# Fitting a nanobody to a DUF5783 family protein

This site on a DUF5783 family protein from Halocatena mixes aromatic side chains with amides and charged groups along a largely helical surface. A binder must cover the nonpolar patches while compensating the polar groups it removes from water.

Target: MTEFDPERFEDKYVHYFPELQEAYKRAFETMNEQYDSQLIHAIDQQVLNESEPFYDDGFTIELPEDPTERVSGVVVSDDKVDRVLDRYVTELRRELAAVFDLEPTEDQHEK

Starting nanobody: EVQLVESGGGLVQAGGSLRLSCVASGITSSVGNMAWYRQPPGNERDWVATIFKGYTSYADSVKGRFTVSRDNAKNTLYLQMNSLEPEDTATYYCWDYYRGIWGQGTLVTVSS

Predicted structure:
């Protein structure tokens, strides 16, 4: 069981790199099972490769500007890209909590 | 099916440079969570460098000489190797953490 220290998460790539890798992997696998594989790969490469997780009484994921507009090479509506991206970010937040054995926060339940 | 193909290995004199490539083919792969490993002759596979999203890290033996990078549009991972030493002689492999797969390897030989 990995002990989580919010102060150590300020330097997360030094202290929690394996946990971050696992959380992103689990989120990718879950989304890839539930949605079109080409869309999930596009979101991962074109949006999440520029993401950063933060912790402040719950995990949040910082995304690049105009994230839906960055997704190209797939034949889906912007509305569908928005919905799937939101689900993916929600799943990533859930997996981050899970790798640190934390309970979900209100933010994970609201959307 | 996803496959990883390394290229760019060869024979180079000590002090020289090489750039290795690892191309992911098949269904689009994410090159955002990958690593380079190397296997010196008669030895185990050793970690060299990792790229995770925008974060990179390196083994102490290669810091300052090797640089990992990627081109998301080409689904390609790179390893720029400078100031090569005979001890860098090895077969170099890329590793895809998401899929748990290795490439076929590319041989680098550094002569003194």
């Amino acid at each position: 069981m990995t002990e989580f220290d919010p102060e150590r998460f300020e330097d997360k790539y030094v202290h929690y790199f394996p946990e971050l890798q696992e959380a992103y992997k689990r989120a990718f696998e879950t989304m890839n099972e539930q949605y079109d594989s080409q869309l999930i790969h596009a979101i991962d490469q074109q949006v999440l490769n520029e993401s950063e997780p933060f912790y402040d009484d719950g995990f949040t994921i910082e995304l690049p500007e105009d994230p839906t507009e960055r997704v190209s090479g797939v034949v889906v509506s912007d509305d569908k890209v928005d919905r799937v991206l939101d689900r993916y970010v929600t799943e990533l937040r859930r997996e981050l909590a899970a790798v640190f054995d934390l309970e979900p926060t209100e933010d994970q339940h609201e959307k | 099916e996803v496959q990883l193909v390394e290229s760019g290995g060869g024979l180079v004199q000590a002090g020289g440079s090489l750039r290795l490539s690892c191309v992911a083919s098949g269904i689009t792969s994410s090159v955002g969570n990958m690593a380079w490993y190397r296997q010196p002759p008669g030895n185990e596979r050793d970690w060299v460098a990792t790229i995770f999203k925008g974060y990179t890290s390196y083994a102490d033996s290669v810091k300052g000489r090797f640089t990992v990078s990627r081109d998301n549009a080409k689904n390609t991972l790179y390893l720029q190797m400078n100031s090569l030493e005979p001890e860098d002689t090895a077969t170099y492999y890329c590793w895809d953490y998401y899929r748990g797969i290795w490439g076929q390897g590319t041989l680098v030989t550094v002569s003194s």

Every structure and outcome here is a computed view of the interface, not a laboratory measurement. Residues are numbered sequentially along each chain. Each variant is made from, and compared with, the best binder so far, called the working design.

## F52Y

Binder F52, in CDR2, rests among target Y13, F17, L20, Q21 and Y24. In this binder, F52Y is predicted to reduce binding sharply. No reliable pose emerges, perhaps because the added hydroxyl is costly to bury in this mostly nonpolar patch.

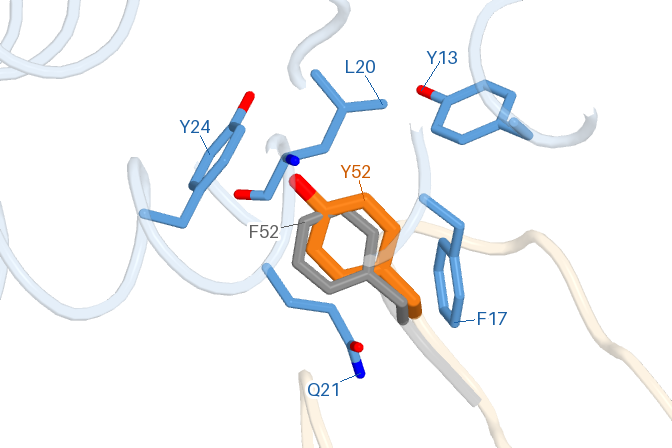
F52Y is overlaid on the earlier pose, with the old side chain gray, the new one orange and target Y13, F17, L20, Q21 and Y24 blue. Here and below, any dashes link polar atoms that lie close in one sampled model; the text goes by what most predictions agree on, which may be fewer bonds.

## I27L/G32E

In CDR1, I27 grazes target S37 and H41, and G32 grazes target N49. I27L/G32E registers as a large predicted regression. The binder cannot be placed with confidence, and such faint original contacts do not reveal why.

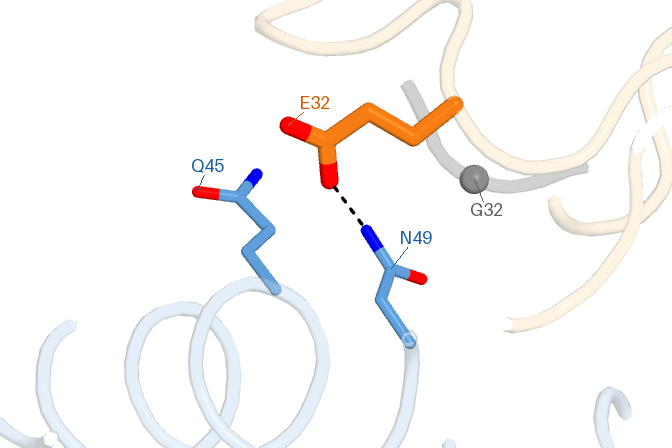
G32E is shown with target Q45 and N49.

## K53W/Y55F

In CDR2, K53 lies against target Y24 and L48, hydrogen-bonds to N49 and forms a salt bridge with D44. Binder Y55 covers target Y13 and F17. The K53W/Y55F form is predicted to grip far less tightly. Its pose is uncertain; losing lysine's charge is a plausible cause, though the edits are not separated here.

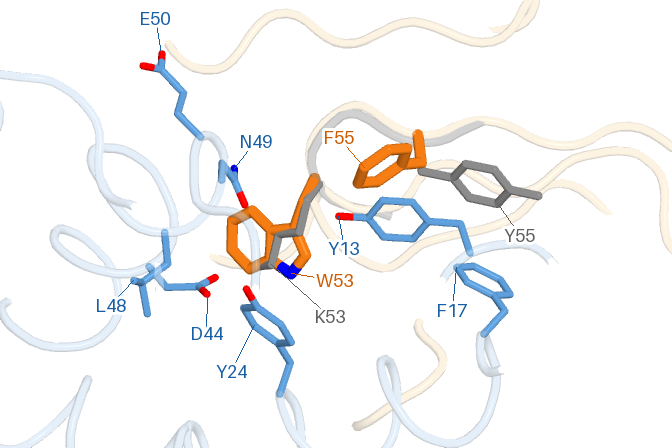
K53W/Y55F is overlaid on the earlier pose beside target Y13, F17, Y24, D44 and N49.

## V31I

V31, in CDR1, only brushes target Q45. Here V31I is expected to weaken binding greatly. No dependable pose remains, and the contacts do not explain why so small an addition matters.

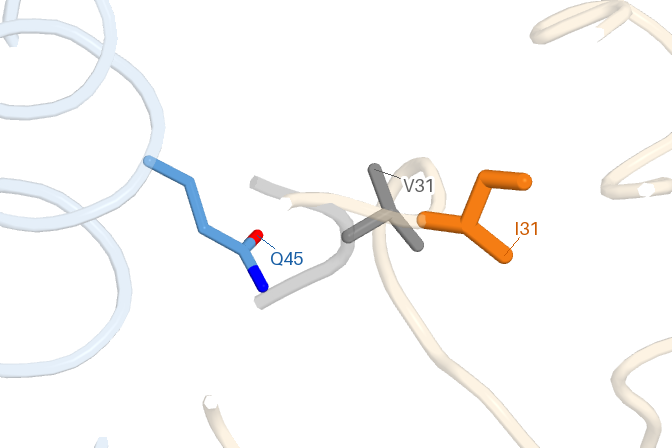
V31I is shown with target Q45.

## Y97L/R99L

In CDR3, Y97 leans on target Q21 and K25 and hydrogen-bonds to E22, while R99 hydrogen-bonds to target H41. Y97L/R99L brings essentially no predicted change and is not kept. Binder L97 retains target Q21, L99 finds no steady partner, and binder N33 loses its bond to target Q21. These hydrogen bonds may offer little advantage over bonds to water.

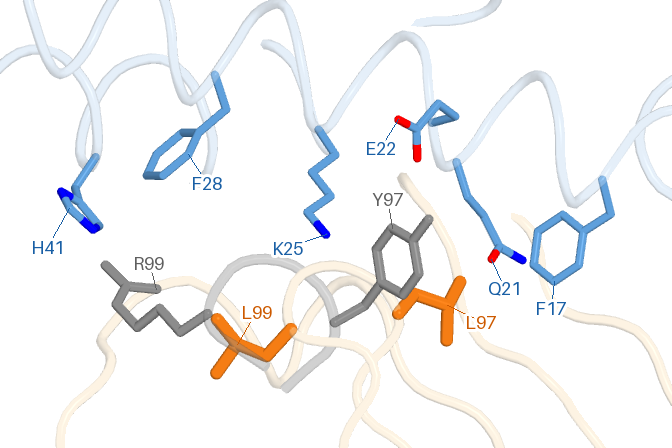
Y97L/R99L is shown with target Q21, E22, K25, F28 and H41.

## Y55L

This edit replaces the CDR2 ring lying over target Y13 and F17 with a branched aliphatic chain. Y55L is predicted to reduce binding. The pose becomes unreliable, suggesting that hydrophobicity alone cannot replace a broad, flat ring.

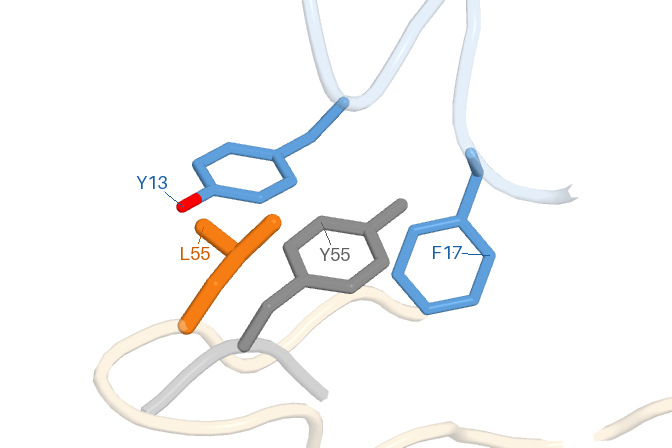
Y55L is shown with target Y13 and F17.

## S30P

S30, in CDR1, hydrogen-bonds to target D44. The S30P form is modelled to hold the target less tightly. It has no well-defined pose; proline removes the hydroxyl and constrains the backbone, and either could be responsible.

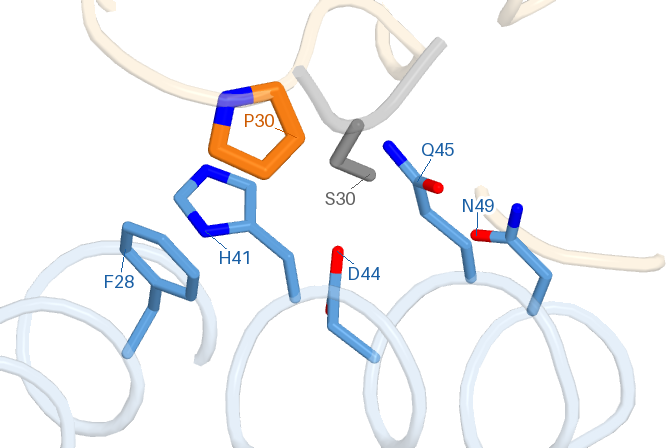
S30P is shown with target H41, D44, Q45 and N49.

## Y55R

A flexible cation replaces the binder's ring against target Y13 and F17. Y55R is a large computed step backward, with no trustworthy placement. Arginine can stack on aromatic rings, but apparently does not substitute for tyrosine here.

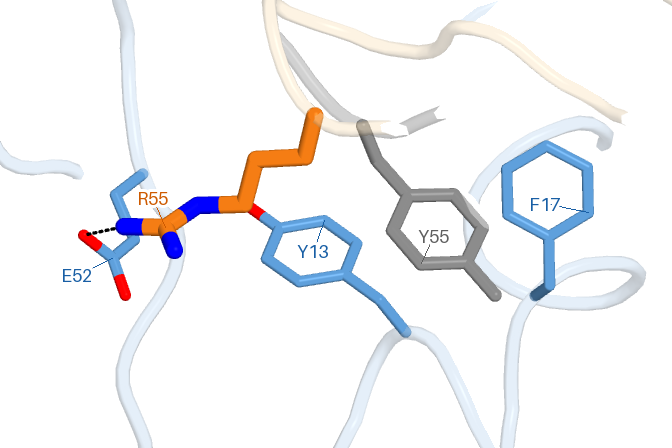
Y55R is shown with target Y13, F17 and E52.

## S30N

The CDR1 serine bonded to target D44 becomes a longer amide. S30N is predicted to boost binding and enters the working design. Binder N30 hydrogen-bonds to target D44 and N49. In the framework, R70 gains a salt bridge to target E50 and N72 a backbone hydrogen bond to target Q45, while binder S29 loses its own to Q45. The amide's reach may help reorganize this polar network.

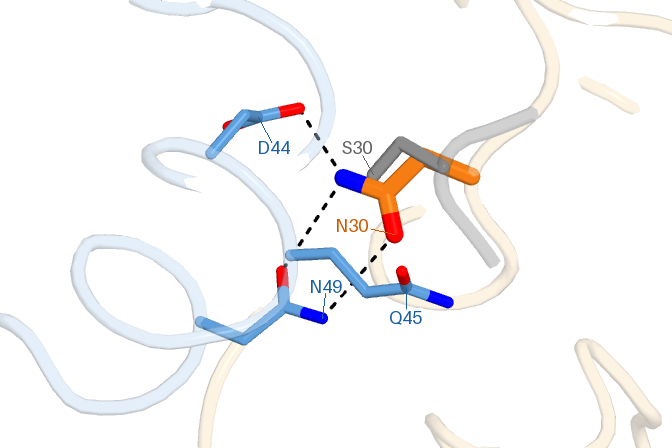
S30N is shown with target D44, Q45 and N49.

## T28V/Y98K

T28, in CDR1, meets target H41, and Y98, in CDR3, rests on target K25 and F28. The T28V/Y98K form is expected to grip much more weakly. No clear pose is found. Trading a ring for a positive charge beside target K25 could be unfavorable, but T28V may also contribute.

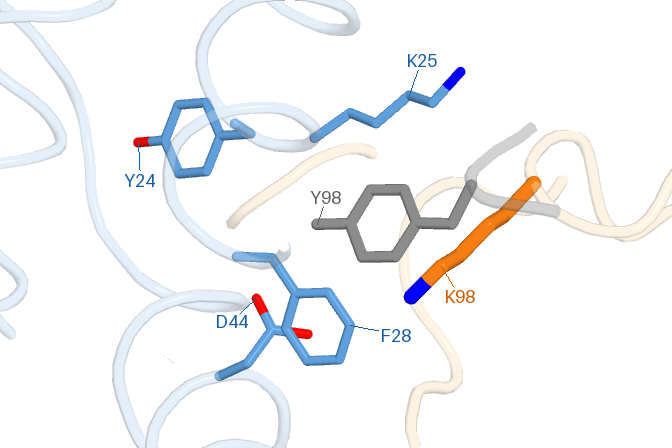
Y98K is shown with target Y24, K25, F28 and D44.

## T28F/G32N/K53R/S57N

Binder T28 touches target H41, G32 skims target N49, and K53 engages target Y24, D44 and N49. S57, in CDR2, has no steady partner. T28F/G32N/K53R/S57N is a large predicted improvement, and all four edits are carried forward.

Binder F28 covers target Q38 and H41, its backbone bonding to Q45. Binder N32 and N57 settle against target N49 and F17, respectively. R53 stays against target Y24 and N49, hydrogen-bonds to Y13 and the L48 and S51 backbones, and pairs with E52. Binder Y55 also bonds to target E52, although binder N30 loses its bond to D44. Broader packing and arginine's fan of hydrogen-bond donors probably help, but no edit can be credited alone.

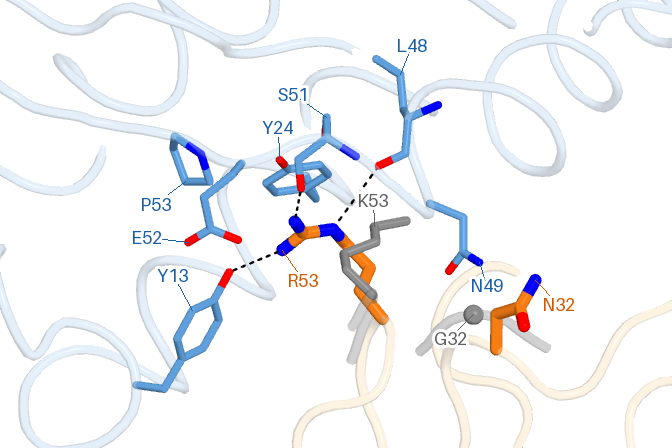
K53R and G32N are shown with target Y13, Y24, L48, N49, S51 and E52.

## Y97I/R99L

Binder Y97 still contacts target Q21, E22 and K25, and R99 bonds to target H41. In this binder, Y97I/R99L is predicted to strengthen binding, and both edits are kept. I97 only grazes target Q21 and K25, while L99 rests on target F28. That nonpolar contact may be the gain. It was absent with Y97L/R99L, so it seems to depend on the surrounding sequence.

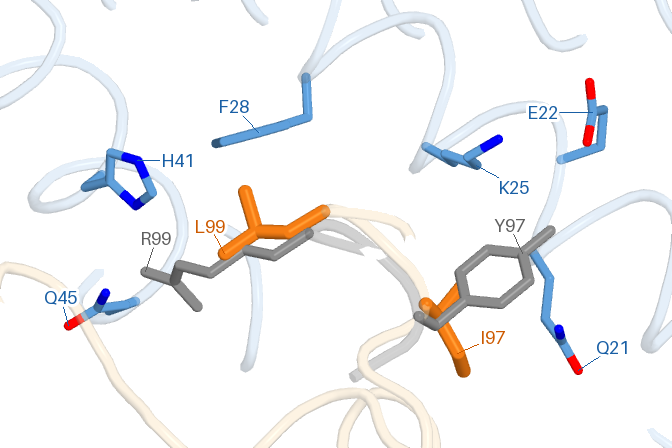
Y97I/R99L is shown with target Q21, E22, K25, F28 and H41.

## R53S/L99W

Binder R53 links target Y13, Y24, N49, S51 and E52, and L99 meets target F28. The R53S/L99W form is computed to hold far less tightly. S53 scarcely reaches target L48 and N49, and W99, despite its size, only skims target F28. Losing arginine's network is a likely cost, possibly compounded by a poor tryptophan fit.

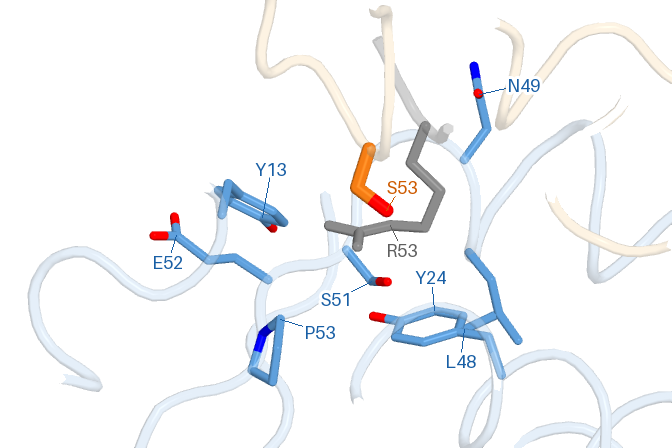
R53S is shown with target Y13, Y24, L48, N49, S51 and E52.

## F28I

Binder F28 spans target S37, Q38 and H41, with a backbone hydrogen bond to Q45. F28I marks a steep predicted decline. I28 loses that bond and merely brushes target H41, while binder I27 and N30 make new hydrogen bonds. Branching next to the backbone may force CDR1 to sit differently.

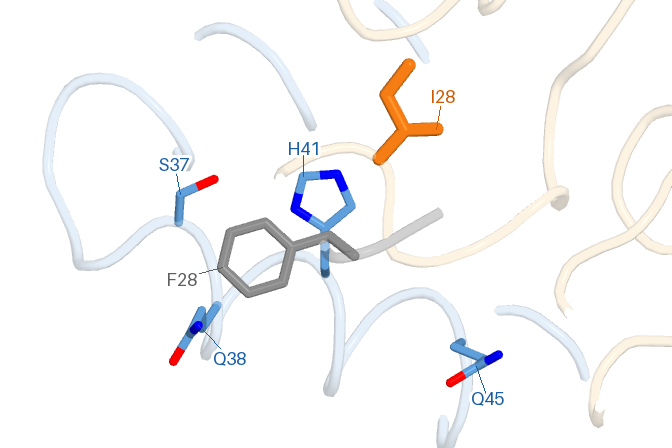
F28I is shown with target S37, Q38, H41 and Q45.

## F28L

The same binder ring over target S37, Q38 and H41 now becomes leucine. F28L is predicted to leave binding about the same, and phenylalanine stays. L28 preserves packing against target Q38 and H41 and the backbone bond to Q45. Since leucine and isoleucine are isomers, shape appears to matter more here than aromaticity.

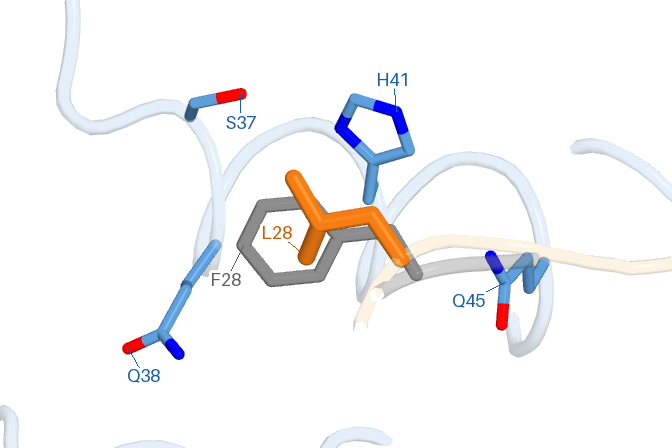
F28L is shown with target S37, Q38, H41 and Q45.

## Y55F

Binder Y55 covers target Y13 and F17 and hydrogen-bonds to E52. The Y55F form is expected to grip about as tightly and is not adopted. F55 keeps the packing without the bond. Alongside the earlier leucine and arginine variants, this points to the ring as the useful part.

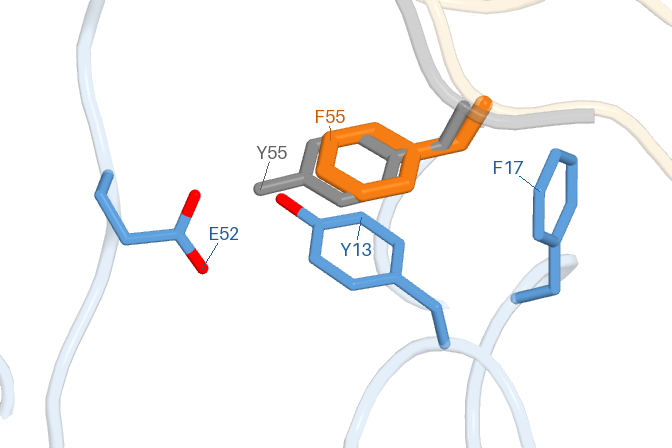
Y55F is shown with target Y13, F17 and E52.

## F52L

Binder F52 now contacts target F17, L20, Q21 and Y24. F52L is a predicted improvement and joins the working design. L52 gives up target Y24 but retains the rest, and binder I97 closes against target Q21 and K25. A smaller nonpolar residue may let CDR3 approach more closely, consistent with the setback from the larger, more polar tyrosine.

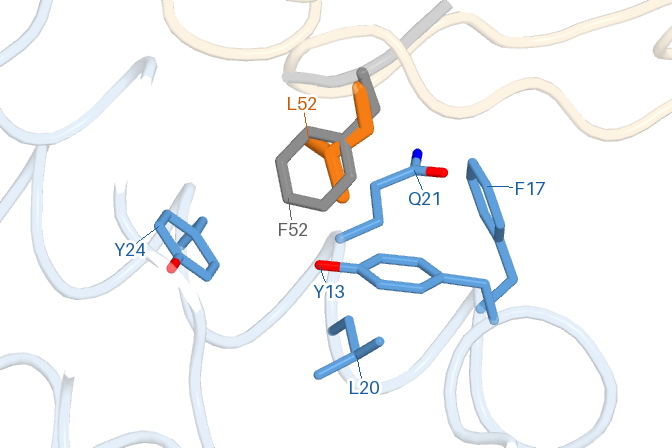
F52L is shown with target F17, L20, Q21 and Y24.

## N30S/N32L/L52F/R53K

Binder N30 and N32 lie against target Q45 and N49, and L52 against target F17, L20 and Q21. R53 holds the network around target Y13 and E52. N30S/N32L/L52F/R53K is predicted to reduce binding and is set aside.

Binder L32 adds contact with target Q45 as S30 withdraws, and F52 regains target Y24. K53 keeps the bond to the target's S51 backbone but lacks the Y13 hydrogen bond and E52 salt bridge. Binder Y55 also loses target E52, and I97 loses target K25. These losses probably outweigh the added packing, though each edit's share is unknown.

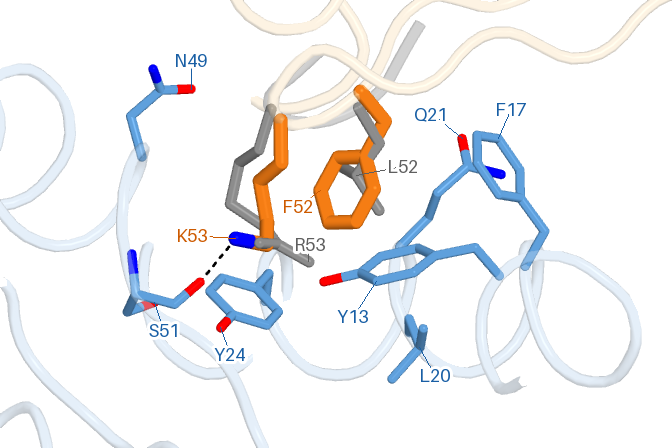
R53K and L52F are shown with target Y13, F17, Y24, N49 and S51.

## The resulting design and its site

The best design carries T28F/S30N/G32N/F52L/K53R/S57N/Y97I/R99L. Its interface is confidently modelled, and it is predicted to bind far better than the starting nanobody.

Final sequence: EVQLVESGGGLVQAGGSLRLSCVASGIFSNVNNMAWYRQPPGNERDWVATILRGYTNYADSVKGRFTVSRDNAKNTLYLQMNSLEPEDTATYYCWDIYLGIWGQGTLVTVSS

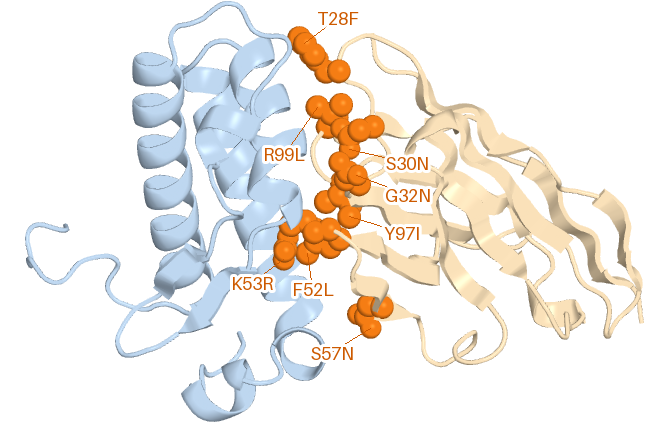
The final complex shows the target in pale blue and the binder in pale orange, with side chains changed from the start as orange spheres.

In CDR2, the predictions favor a compact hydrophobe at 52 against target F17, L20 and Q21, and an aromatic ring at 55 over target Y13 and F17. They also favor arginine at 53, reaching target Y13, S51 and E52, although that position was only edited alongside others.

In CDR1, they favor phenylalanine or leucine at 28 against target Q38 and H41, and asparagine at 30, and less certainly 32, beside target Q45 and N49. In CDR3, grouped edits support I97, Y98 and L99 packing along the target helix from Q21 to F28.

The predictions discourage tyrosine at binder position 52, leucine or arginine at 55, isoleucine at 28 or 31, and proline at 30. Overall, they favor nonpolar side chains of closely matched shape around a well-connected polar anchor.